Mutating an antibody Fv against a YhcH/YjgK/YiaL family protein

The target, a YhcH/YjgK/YiaL family protein from Rikenellaceae: MKQAFELIASTDWTTMEPGIHELDGKDIYVNVMERELKQKPDAKLEIHNEYIDIQVLIRGEEESFGWSERRELKKPLGEFSVENDIQLFDDVPQTYYTMRPGQFTVLFPEDGHAPMVGEGTVRKIIVKVRK

The starting antibody Fv: VH: EVQLVESGGGLVQPGGSLRLSCAASGFTIYNTNIHWVRQAPGKGLEWVARILPALKLRRYADSVKGRFTISADTSKNTAYLQMNSLRAEDTAVYYCAKFFFSPFEPDEDVWGQGTLVTVSS VL: DIQMTQSPSSLSASVGDRVTITCRASQDLLQDDENWLAWYQQKPGKAPKLLIYWGDDLASGVPSRFSGSGSGTDFTLTISSLQPEDFATYYCQQQLRSPETFGQGTKVEIK

Here is the predicted structure of the unmutated complex.
Amino acid sequence: MKQAFELIASTDWTTMEPGIHELDGKDIYVNVMERELKQKPDAKLEIHNEYIDIQVLIRGEEESFGWSERRELKKPLGEFSVENDIQLFDDVPQTYYTMRPGQFTVLFPEDGHAPMVGEGTVRKIIVKVRK
Amino acid sequence: EVQLVESGGGLVQPGGSLRLSCAASGFTIYNTNIHWVRQAPGKGLEWVARILPALKLRRYADSVKGRFTISADTSKNTAYLQMNSLRAEDTAVYYCAKFFFSPFEPDEDVWGQGTLVTVSS
Amino acid sequence: DIQMTQSPSSLSASVGDRVTITCRASQDLLQDDENWLAWYQQKPGKAPKLLIYWGDDLASGVPSRFSGSGSGTDFTLTISSLQPEDFATYYCQQQLRSPETFGQGTKVEIK
């Protein structure tokens, strides 16, 4: 965790090539993303088991996240993928919160989250840290 | 305007060495993965190595680990592939490439023209 | 390493035919809402050219007769109406993990 934040802070992400970069083998990797944001109905809640997410908004106006406590999720959209460490849900998020550029959120396995909500295009990173 | 140009290919005896260059223009290699991909005569594409200079990340295919070294000189905007202990099975056209990952960047998928390496007695 | 298996190894088709090429990955390529799979076309003596990225998105300047489909481990490249300039070798590539492996290729011949 501390190592991941040090790597995040020491790197200029604004011009980094998009895509997945393994920062410390399988223990820490990052996805540098540029994407058009989605409307709320299109952003599905997801959970992870093996990795903790550190998501940082790098460029754009803002990004909103849907959030629900994992144990409250009732409408799975398939089985948990061990291979990709993910399961999606059709539940309506309990709440939404918003990040601006330079802000980050840390999402643990207990955090159901629906990222990429809003308007316009953003650059963000998703750093995965193995538990 | 975005371009990659390979050079340094040629004929070399088994056990010999060559250094390939991949000169980039129209973009900086500092924040870019530069890949080497090779193609033996009549065969398919084989990924060889990549470098991302900004993060000091290097990766190699198992077939070349310990024999090939990828490097970059960002002041010359050029990547290099140092090939040592060459074998006949290393005979191929070597491409350098930048893969396209996002339609929202003004980047393009870019491949060089290729440079032929022949390893023969 | 992620193995990429293409089928068929070669095919012959007539101008105007619908052509499908399949690619299977040994691991699931879906991550962060994208399938990390690209399709390339290569003509003899030329460097490969990107056709499809993220499994189903058409690269800039590529004719709309090309399309990608599939998700996870199974992917398909389709040419809806084969043209004379489409005979080439086609490769899939996974871009999720190093080594960013290619399929063995599918040669499309026009007959």
């Amino acid at each position: 965790m501390k190592q991941a934040f040090e790597l995040i802070a020491s790197t200029d992400w604004t011009t980094m090539e998009p895509g997945i970069h393994e920062l410390d083998g399988k223990d820490i990797y990052v996805n540098v993303m540029e994407r058009e944001l989605k409307q709320k109905p299109d952003a599905k809640l997801e959970i992870h088991n093996e990795y903790i997410d550190i998501q940082v908004l790098i460029r754009g106006e803002e990004e909103s996240f849907g959030w629900s406590e994992r144990r409250e999720l009732k409408k799975p959209l398939g089985e948990f993928s061990v291979e990709n460490d993910i399961q999606l849900f059709d539940d309506v998020p309990q709440t939404y919160y918003t990040m601006r550029p330079g802000q980050f959120t840390v999402l643990f396995p207990e955090d159901g989250h629906a990222p990429m909500v809003g308007e316009g295009t953003v650059r963000k990173i998703i750093v995965k840290v193995r538990k | 305007e975005v371009q990659l140009v390979e050079s340094g290919g040629g004929l070399v005896q088994p056990g010999g060495s060559l250094r390939l260059s991949c000169a980039a223009s129209g973009f900086t290699i500092y924040n870019t993965n530069i890949h080497w991909v090779r193609q033996a005569p009549g065969k398919g594409l084989e990924w060889v190595a990549r470098i991302l200079p900004a993060l000091k990340l290097r990766r190699y295919a198992d077939s070349v680990k310990g024999r090939f070294t990828i490097s970059a000189d960002t002041s010359k905007n050029t990547a290099y592939l140092q090939m040592n202990s060459l074998r006949a099975e290393d005979t191929a056209v070597y491409y350098c490439a930048k893969f396209f990952f996002s339609p929202f960047e003004p980047d393009e998928d870019v491949w060089g023209q290729g440079t032929l390496v022949t390893v023969s007695s | 390493d992620i193995q990429m298996t293409q089928s068929p190894s070669s095919l012959s088709a007539s101008v105007g035919d619908r052509v499908t090429i399949t690619c299977r990955a040994s691991q699931d390529l879906l991550q962060d809402d994208e399938n990390w799979l690209a399709w390339y076309q290569q003509k003899p003596g030329k460097a490969p050219k990107l056709l499809i990225y993220w499994g189903d998105d058409l690269a800039s300047g590529v004719p709309s007769r090309f399309s990608g489909s599939g998700s996870g481990t199974d992917f398909t490249l389709t040419i809806s109406s084969l043209q004379p300039e489409d005979f080439a070798t086609y490769y899939c590539q996974q871009q999720l993990r190093s080594p960013e492996t290619f399929g063995q290729g599918t040669k499309v011949e026009i007959k």

The site centers on the target's loop from Thr15 to Gly19 and the strand from Ile20 to Leu23. It extends across the strand residues between Tyr29 and Glu36 to Lys38, Glu83, Asn84 and Thr121. Numbering is sequential along each chain, with no antibody scheme applied. Antibody residues are labeled heavy-chain or light-chain, and unlabeled residues are the target's. All structures and binding effects here are computed, not measured. The starting Fv is the initial running best.

The first design pairs heavy-chain Phe104Trp with light-chain Asp32Ser. The phenylalanine lies against Glu34, Arg35, Glu36 and Thr121, while the aspartate hydrogen-bonds to Asn31 and touches Met33. The pair is likely a major setback for binding. No reliable placement on the target emerges, so there are no new contacts to read. The larger ring may not fit, or the aspartate may be missed.

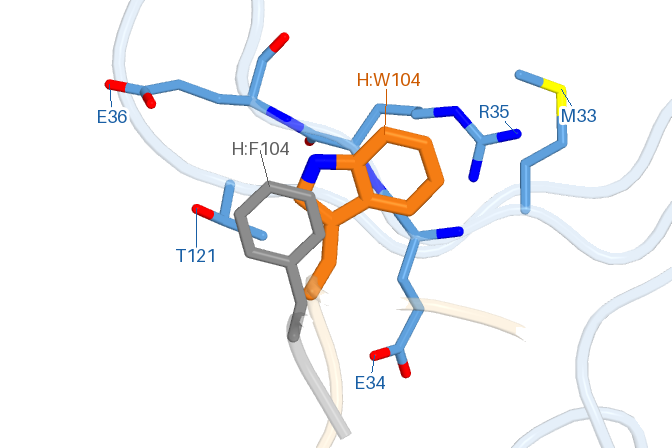
Heavy-chain Phe104Trp, overlaid on the earlier pose near Glu34, Arg35, Glu36 and Thr121, with the old side chain gray, the new one orange and target residues blue. Only one of the repeated predictions is pictured each time, with dashes for its possible hydrogen bonds; the discussion ignores those that don't recur across predictions.

Next are heavy-chain Leu52Tyr and Phe101Trp. The leucine rests on Met16 and His21, and the phenylalanine on Glu17 and Pro18. A note on this pair: predicted binding goes down sharply. The complex is again too uncertain to interpret. Both mutations add bulk against the same short stretch of target, so crowding is plausible.

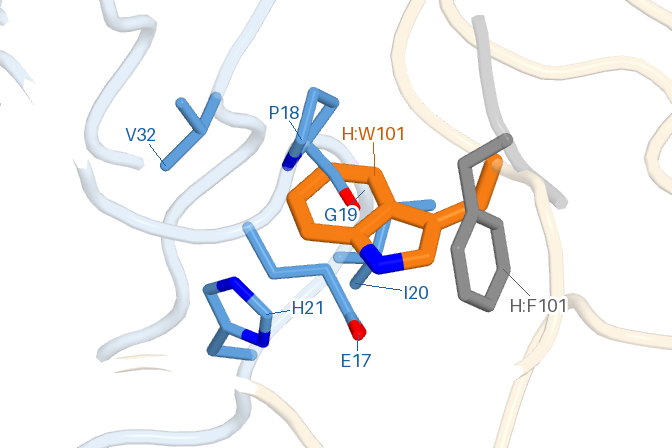
Heavy-chain Phe101Trp, overlaid on the earlier pose beside Glu17, Pro18 and Gly19.

Heavy-chain Phe101Tyr, made alone, adds a hydroxyl to the ring covering Glu17 and Pro18. Modeling suggests that the antibody gains affinity, and this becomes the running best. The tyrosine keeps that packing and reaches Gly19, though some packing elsewhere is lost. Aromatic rings sit well against proline, and a polar tip probably suits this loop.

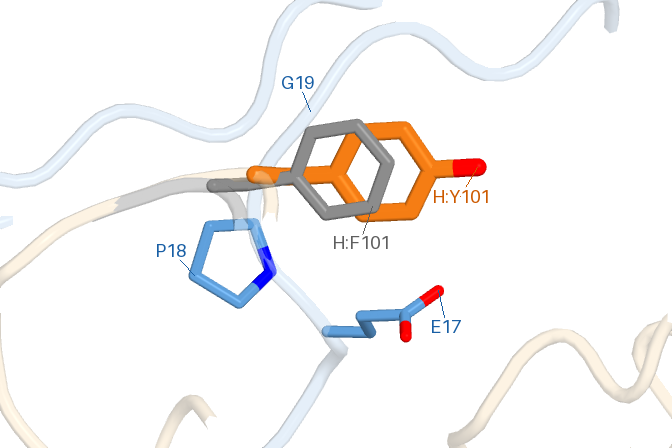
Heavy-chain Phe101Tyr with Glu17, Pro18 and Gly19.

Let's talk about light-chain Gln27Asn, which shortens a residue that only grazes Glu83. It leaves predicted binding about the same and is not kept. The asparagine hydrogen-bonds to Glu83, while heavy-chain Arg59 loses its bond to the Glu22 backbone. The two may cancel, and a bond at the rim often offers little over bonding to water.

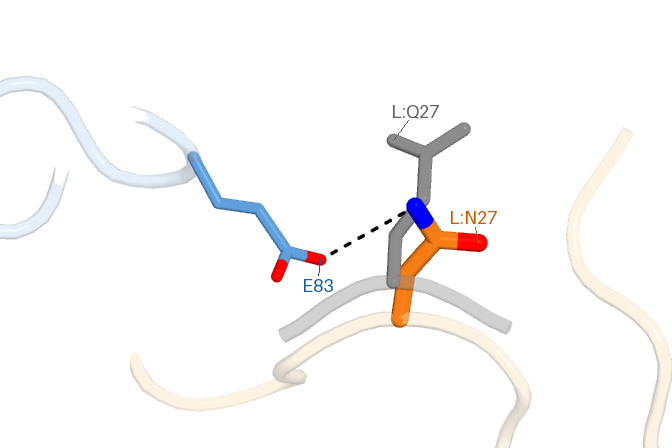
Light-chain Gln27Asn next to Glu83.

Heavy-chain Leu52Val and Tyr101Trp change the leucine on Met16 and His21 and the tyrosine along Glu17, Pro18 and Gly19. Relative to the running best, they greatly weaken the predicted association. No trustworthy bound arrangement is found. Tryptophan here has now fared badly twice, but always with the leucine replaced too, so either position could be responsible.

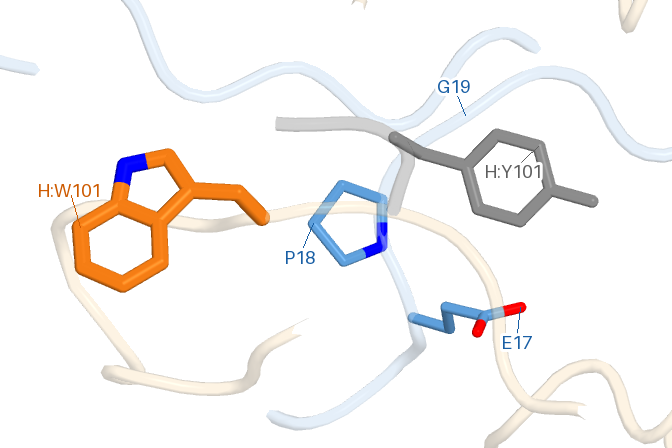
Heavy-chain Tyr101Trp, overlaid on the earlier pose at Glu17, Pro18 and Gly19.

Heavy-chain Leu57Tyr replaces a leucine that currently leans on Leu23. With the running best as the baseline, it lowers predicted affinity steeply. The tyrosine lies against Glu22 instead, and heavy-chain Arg59 loses its bond to that residue's backbone. The ring may be too bulky for this strand, though these modest shifts hardly explain so large a drop.

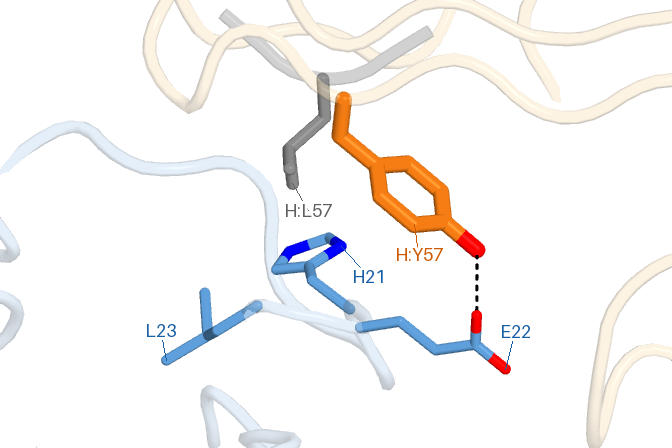
Heavy-chain Leu57Tyr beside His21, Glu22 and Leu23.

The next design combines heavy-chain Asn33Ser and light-chain Ser98Thr. The asparagine hydrogen-bonds to Glu17 and His21, and the serine just brushes Glu22. This is likely an improvement in binding, and both mutations join the running best. The new serine keeps the Glu17 bonds, heavy-chain Arg50 takes over bonding to His21, and heavy-chain Leu55 picks up Trp13 and His21. The threonine still makes little contact. The smaller serine may let its neighbors settle closer, but neither mutation is tested alone.

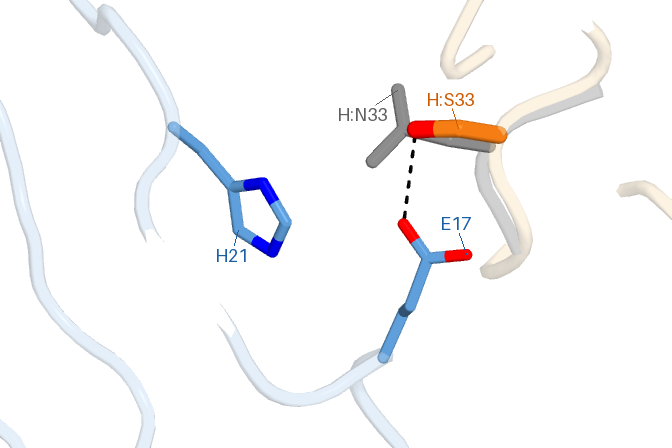
Heavy-chain Asn33Ser with Glu17 and His21.

Heavy-chain Ala54Val and Phe104Arg alter an alanine touching Met16 and the ring now resting on Glu34 and Arg35. For these two, predicted binding goes down a long way. The valine still meets Met16, but heavy-chain Asn31 and Leu52 no longer do, and the arginine scarcely reaches Glu34. The valine may crowd its neighbors, and a flexible cation may be a poor substitute for a ring beside Arg35.

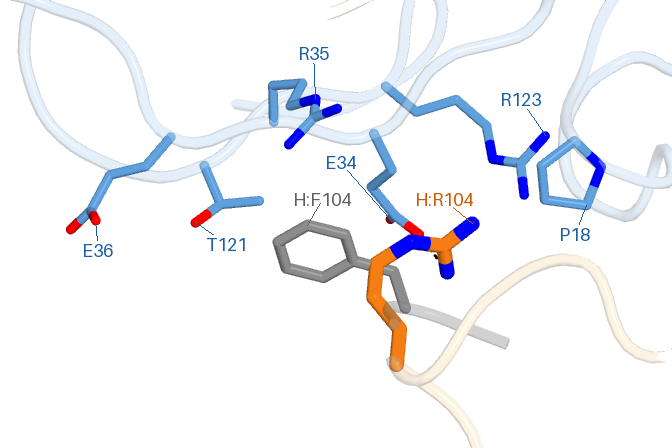
Heavy-chain Phe104Arg near Glu34, Arg35, Glu36 and Thr121.

Heavy-chain Phe104Pro removes that same ring from Glu34 and Arg35, with no second mutation. Modeling suggests that the antibody loses much of its affinity. The proline makes no lasting contact, and heavy-chain Ser102 moves from Pro18 to Glu17. The phenylalanine seems to cover this patch particularly well, though proline may also distort CDR-H3.

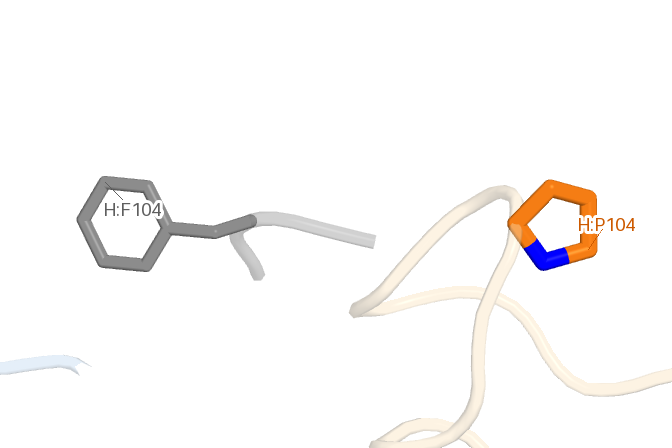
Heavy-chain Phe104Pro, with the old antibody overlaid on the new pose and no target residue near enough to draw.

Now take heavy-chain Arg50Gln with light-chain Trp54Glu. The arginine hydrogen-bonds to His21, and the tryptophan lies against Arg35. The pair is predicted to hurt binding. The glutamine falls out of contact, while the glutamate forms a salt bridge with Arg35. That bridge apparently cannot pay for the lost hydrogen bond and aromatic packing.

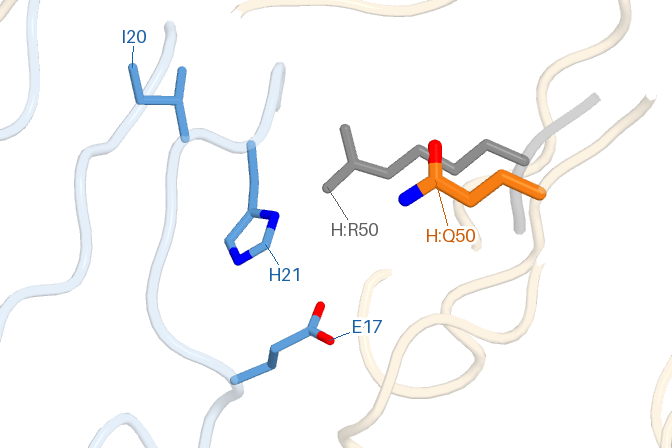
Heavy-chain Arg50Gln near Glu17, Ile20 and His21.

Heavy-chain Asn31Thr and Glu105Pro come together. The asparagine hydrogen-bonds to Thr15, rests on Thr15 and Met16, and pairs backbone to backbone with Glu17. The glutamate touches Pro18 and sits near the like-charged Glu17. Relative to the running best, the predicted association is essentially unaltered, and neither mutation is kept. The threonine reproduces the asparagine's contacts, and the proline meets Glu34. Any relief of repulsion may be offset by heavy-chain Phe104 slipping off Arg35.

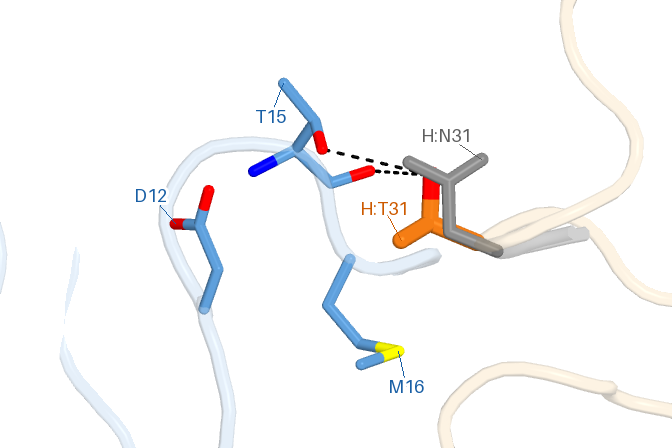
Heavy-chain Asn31Thr with Asp12, Thr15 and Met16.

Heavy-chain Leu55Val and light-chain Asp33Gly trim a leucine nestled among Trp13, Met16, His21 and Leu23 and an aspartate salt-bridged to Lys38. Against the running best, they lower predicted affinity severely. The valine only skims Met16 and Leu23, and the glycine holds nothing. Valine looks too short for this hydrophobic patch, but the lost bridge or a floppier CDR-L1 could also contribute.

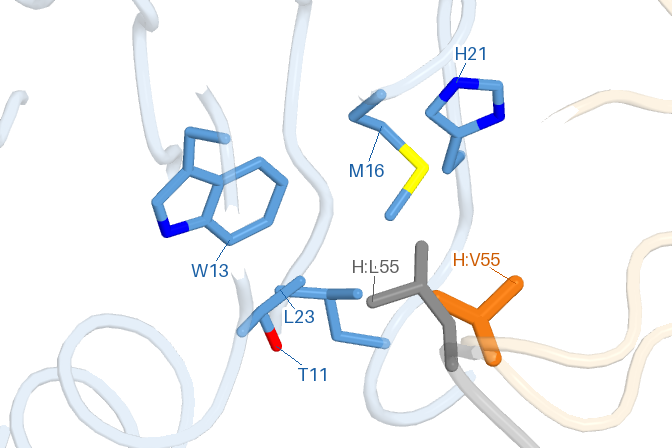
Heavy-chain Leu55Val among Trp13, Met16, His21 and Leu23.

Heavy-chain Thr32Tyr changes a residue in faint contact with Glu17, and light-chain Ala59Asp one with no stable target contact. Together they are likely a large setback for binding. Neither gains a contact, while heavy-chain Asn31 loses its bond to the Thr15 backbone and light-chain Asp28 its backbone bond to Glu83. The damage may be indirect, through loop shape, but the contacts leave the cause unclear.

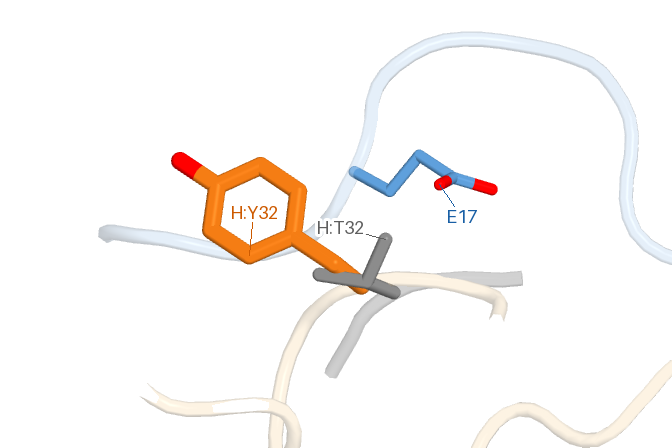
Heavy-chain Thr32Tyr near Glu17.

Heavy-chain Pro103Lys replaces a CDR-H3 proline that makes no persistent contact with the target. A note on this one: predicted binding drops heavily. The lysine touches Glu34 and Thr121 and bonds to Glu34 through its backbone, but the antibody shifts, losing contacts at Pro18, Gly19 and Glu83. The proline probably holds the loop in a shape worth more than the new contacts.

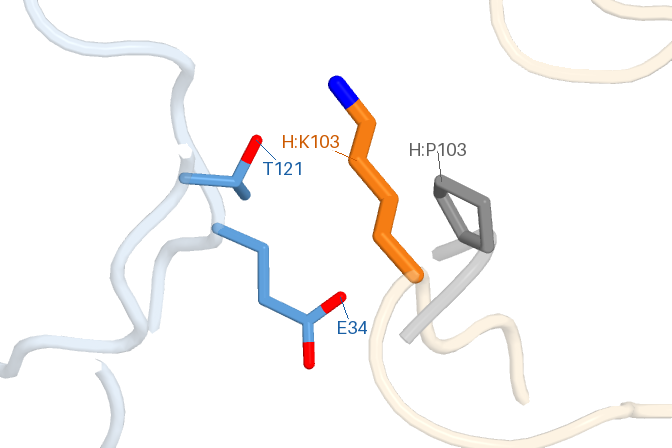
Heavy-chain Pro103Lys near Glu34 and Thr121, with the old antibody overlaid on the new pose.

Heavy-chain Asn31Thr returns, now with light-chain Arg97Trp. The asparagine engages Thr15, Met16 and Glu17, and the arginine sits near the like-charged Lys26. Modeling suggests that the antibody gains affinity, so both mutations enter the running best. The threonine keeps most of the old contacts, while the tryptophan spreads over Ile20, Glu22, Lys26 and Tyr29. Swapping repulsion for broad packing is the likelier source of the gain, although the tryptophan is not tested alone.

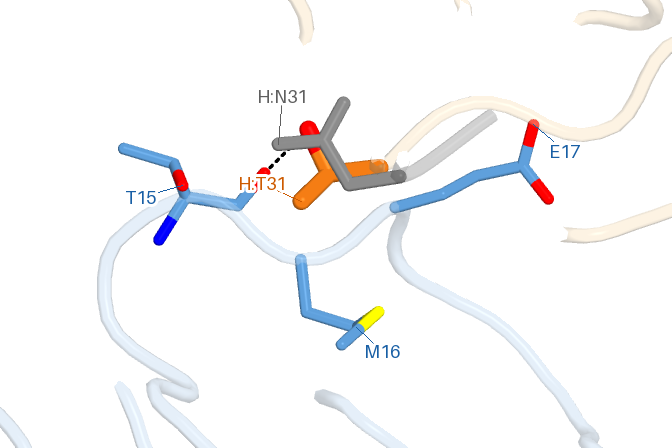
Heavy-chain Asn31Thr against Thr15, Met16 and Glu17.

Consider light-chain Asp32Pro and Thr98Arg. The aspartate hydrogen-bonds to Asn31 and touches Met33, and the threonine by now hydrogen-bonds to Glu22. They are predicted to hurt binding, and are not kept. The proline retains only Met33. The arginine leaves Glu22 for a salt bridge with Glu17 and a bond to the Ile20 backbone, while light-chain Asp33 switches from Lys38 to Arg35. The new pairings apparently do not make up for those given up.

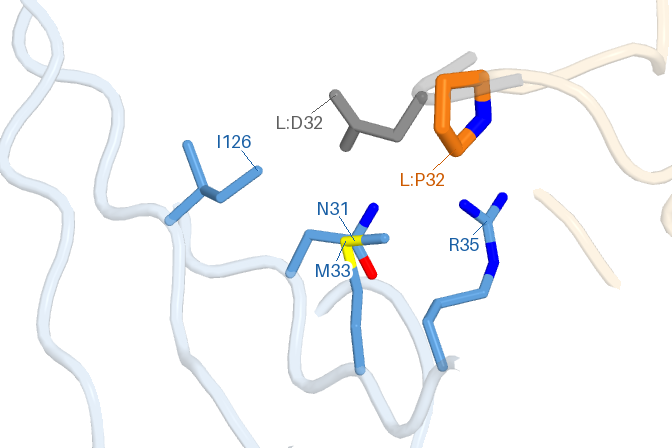
Light-chain Asp32Pro near Asn31, Met33 and Arg35.

The best design overall carries heavy-chain Asn31Thr, Asn33Ser and Phe101Tyr with light-chain Arg97Trp and Ser98Thr. Its interface is modeled with confidence, and it is predicted to bind far better than the start.

Its sequence is: VH: EVQLVESGGGLVQPGGSLRLSCAASGFTIYTTSIHWVRQAPGKGLEWVARILPALKLRRYADSVKGRFTISADTSKNTAYLQMNSLRAEDTAVYYCAKFFYSPFEPDEDVWGQGTLVTVSS VL: DIQMTQSPSSLSASVGDRVTITCRASQDLLQDDENWLAWYQQKPGKAPKLLIYWGDDLASGVPSRFSGSGSGTDFTLTISSLQPEDFATYYCQQQLWTPETFGQGTKVEIK

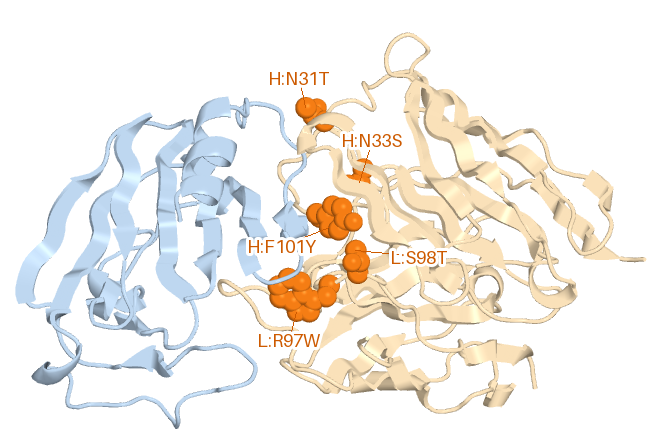
The final complex, with the target pale blue, the antibody pale orange and the side chains that differ from the start as orange spheres.

The predictions favor well-fitted packing on this target. In the heavy chain, that means leucines at 52, 55 and 57 around Met16 and His21, tyrosine at 101 over Glu17 and Pro18, and phenylalanine at 104 on Glu34 and Arg35, supported by proline at 103. In the light chain, they favor tryptophan at 97 on the patch around Ile20 and Tyr29, and at 54 against Arg35.

Around that packing, they favor small polar residues at heavy-chain 31 and 33 for the Thr15 to Glu17 loop, and heavy-chain Arg50 for Glu17 and His21. The light chain adds threonine at 98 for Glu22 and aspartates at 32 and 33 for Asn31 and Lys38. Several of these preferences rest on paired mutations and are less certain. The things to avoid are substantially resizing the heavy chain's packing residues, replacing the CDR-H3 proline, and giving up established contacts for a new salt bridge.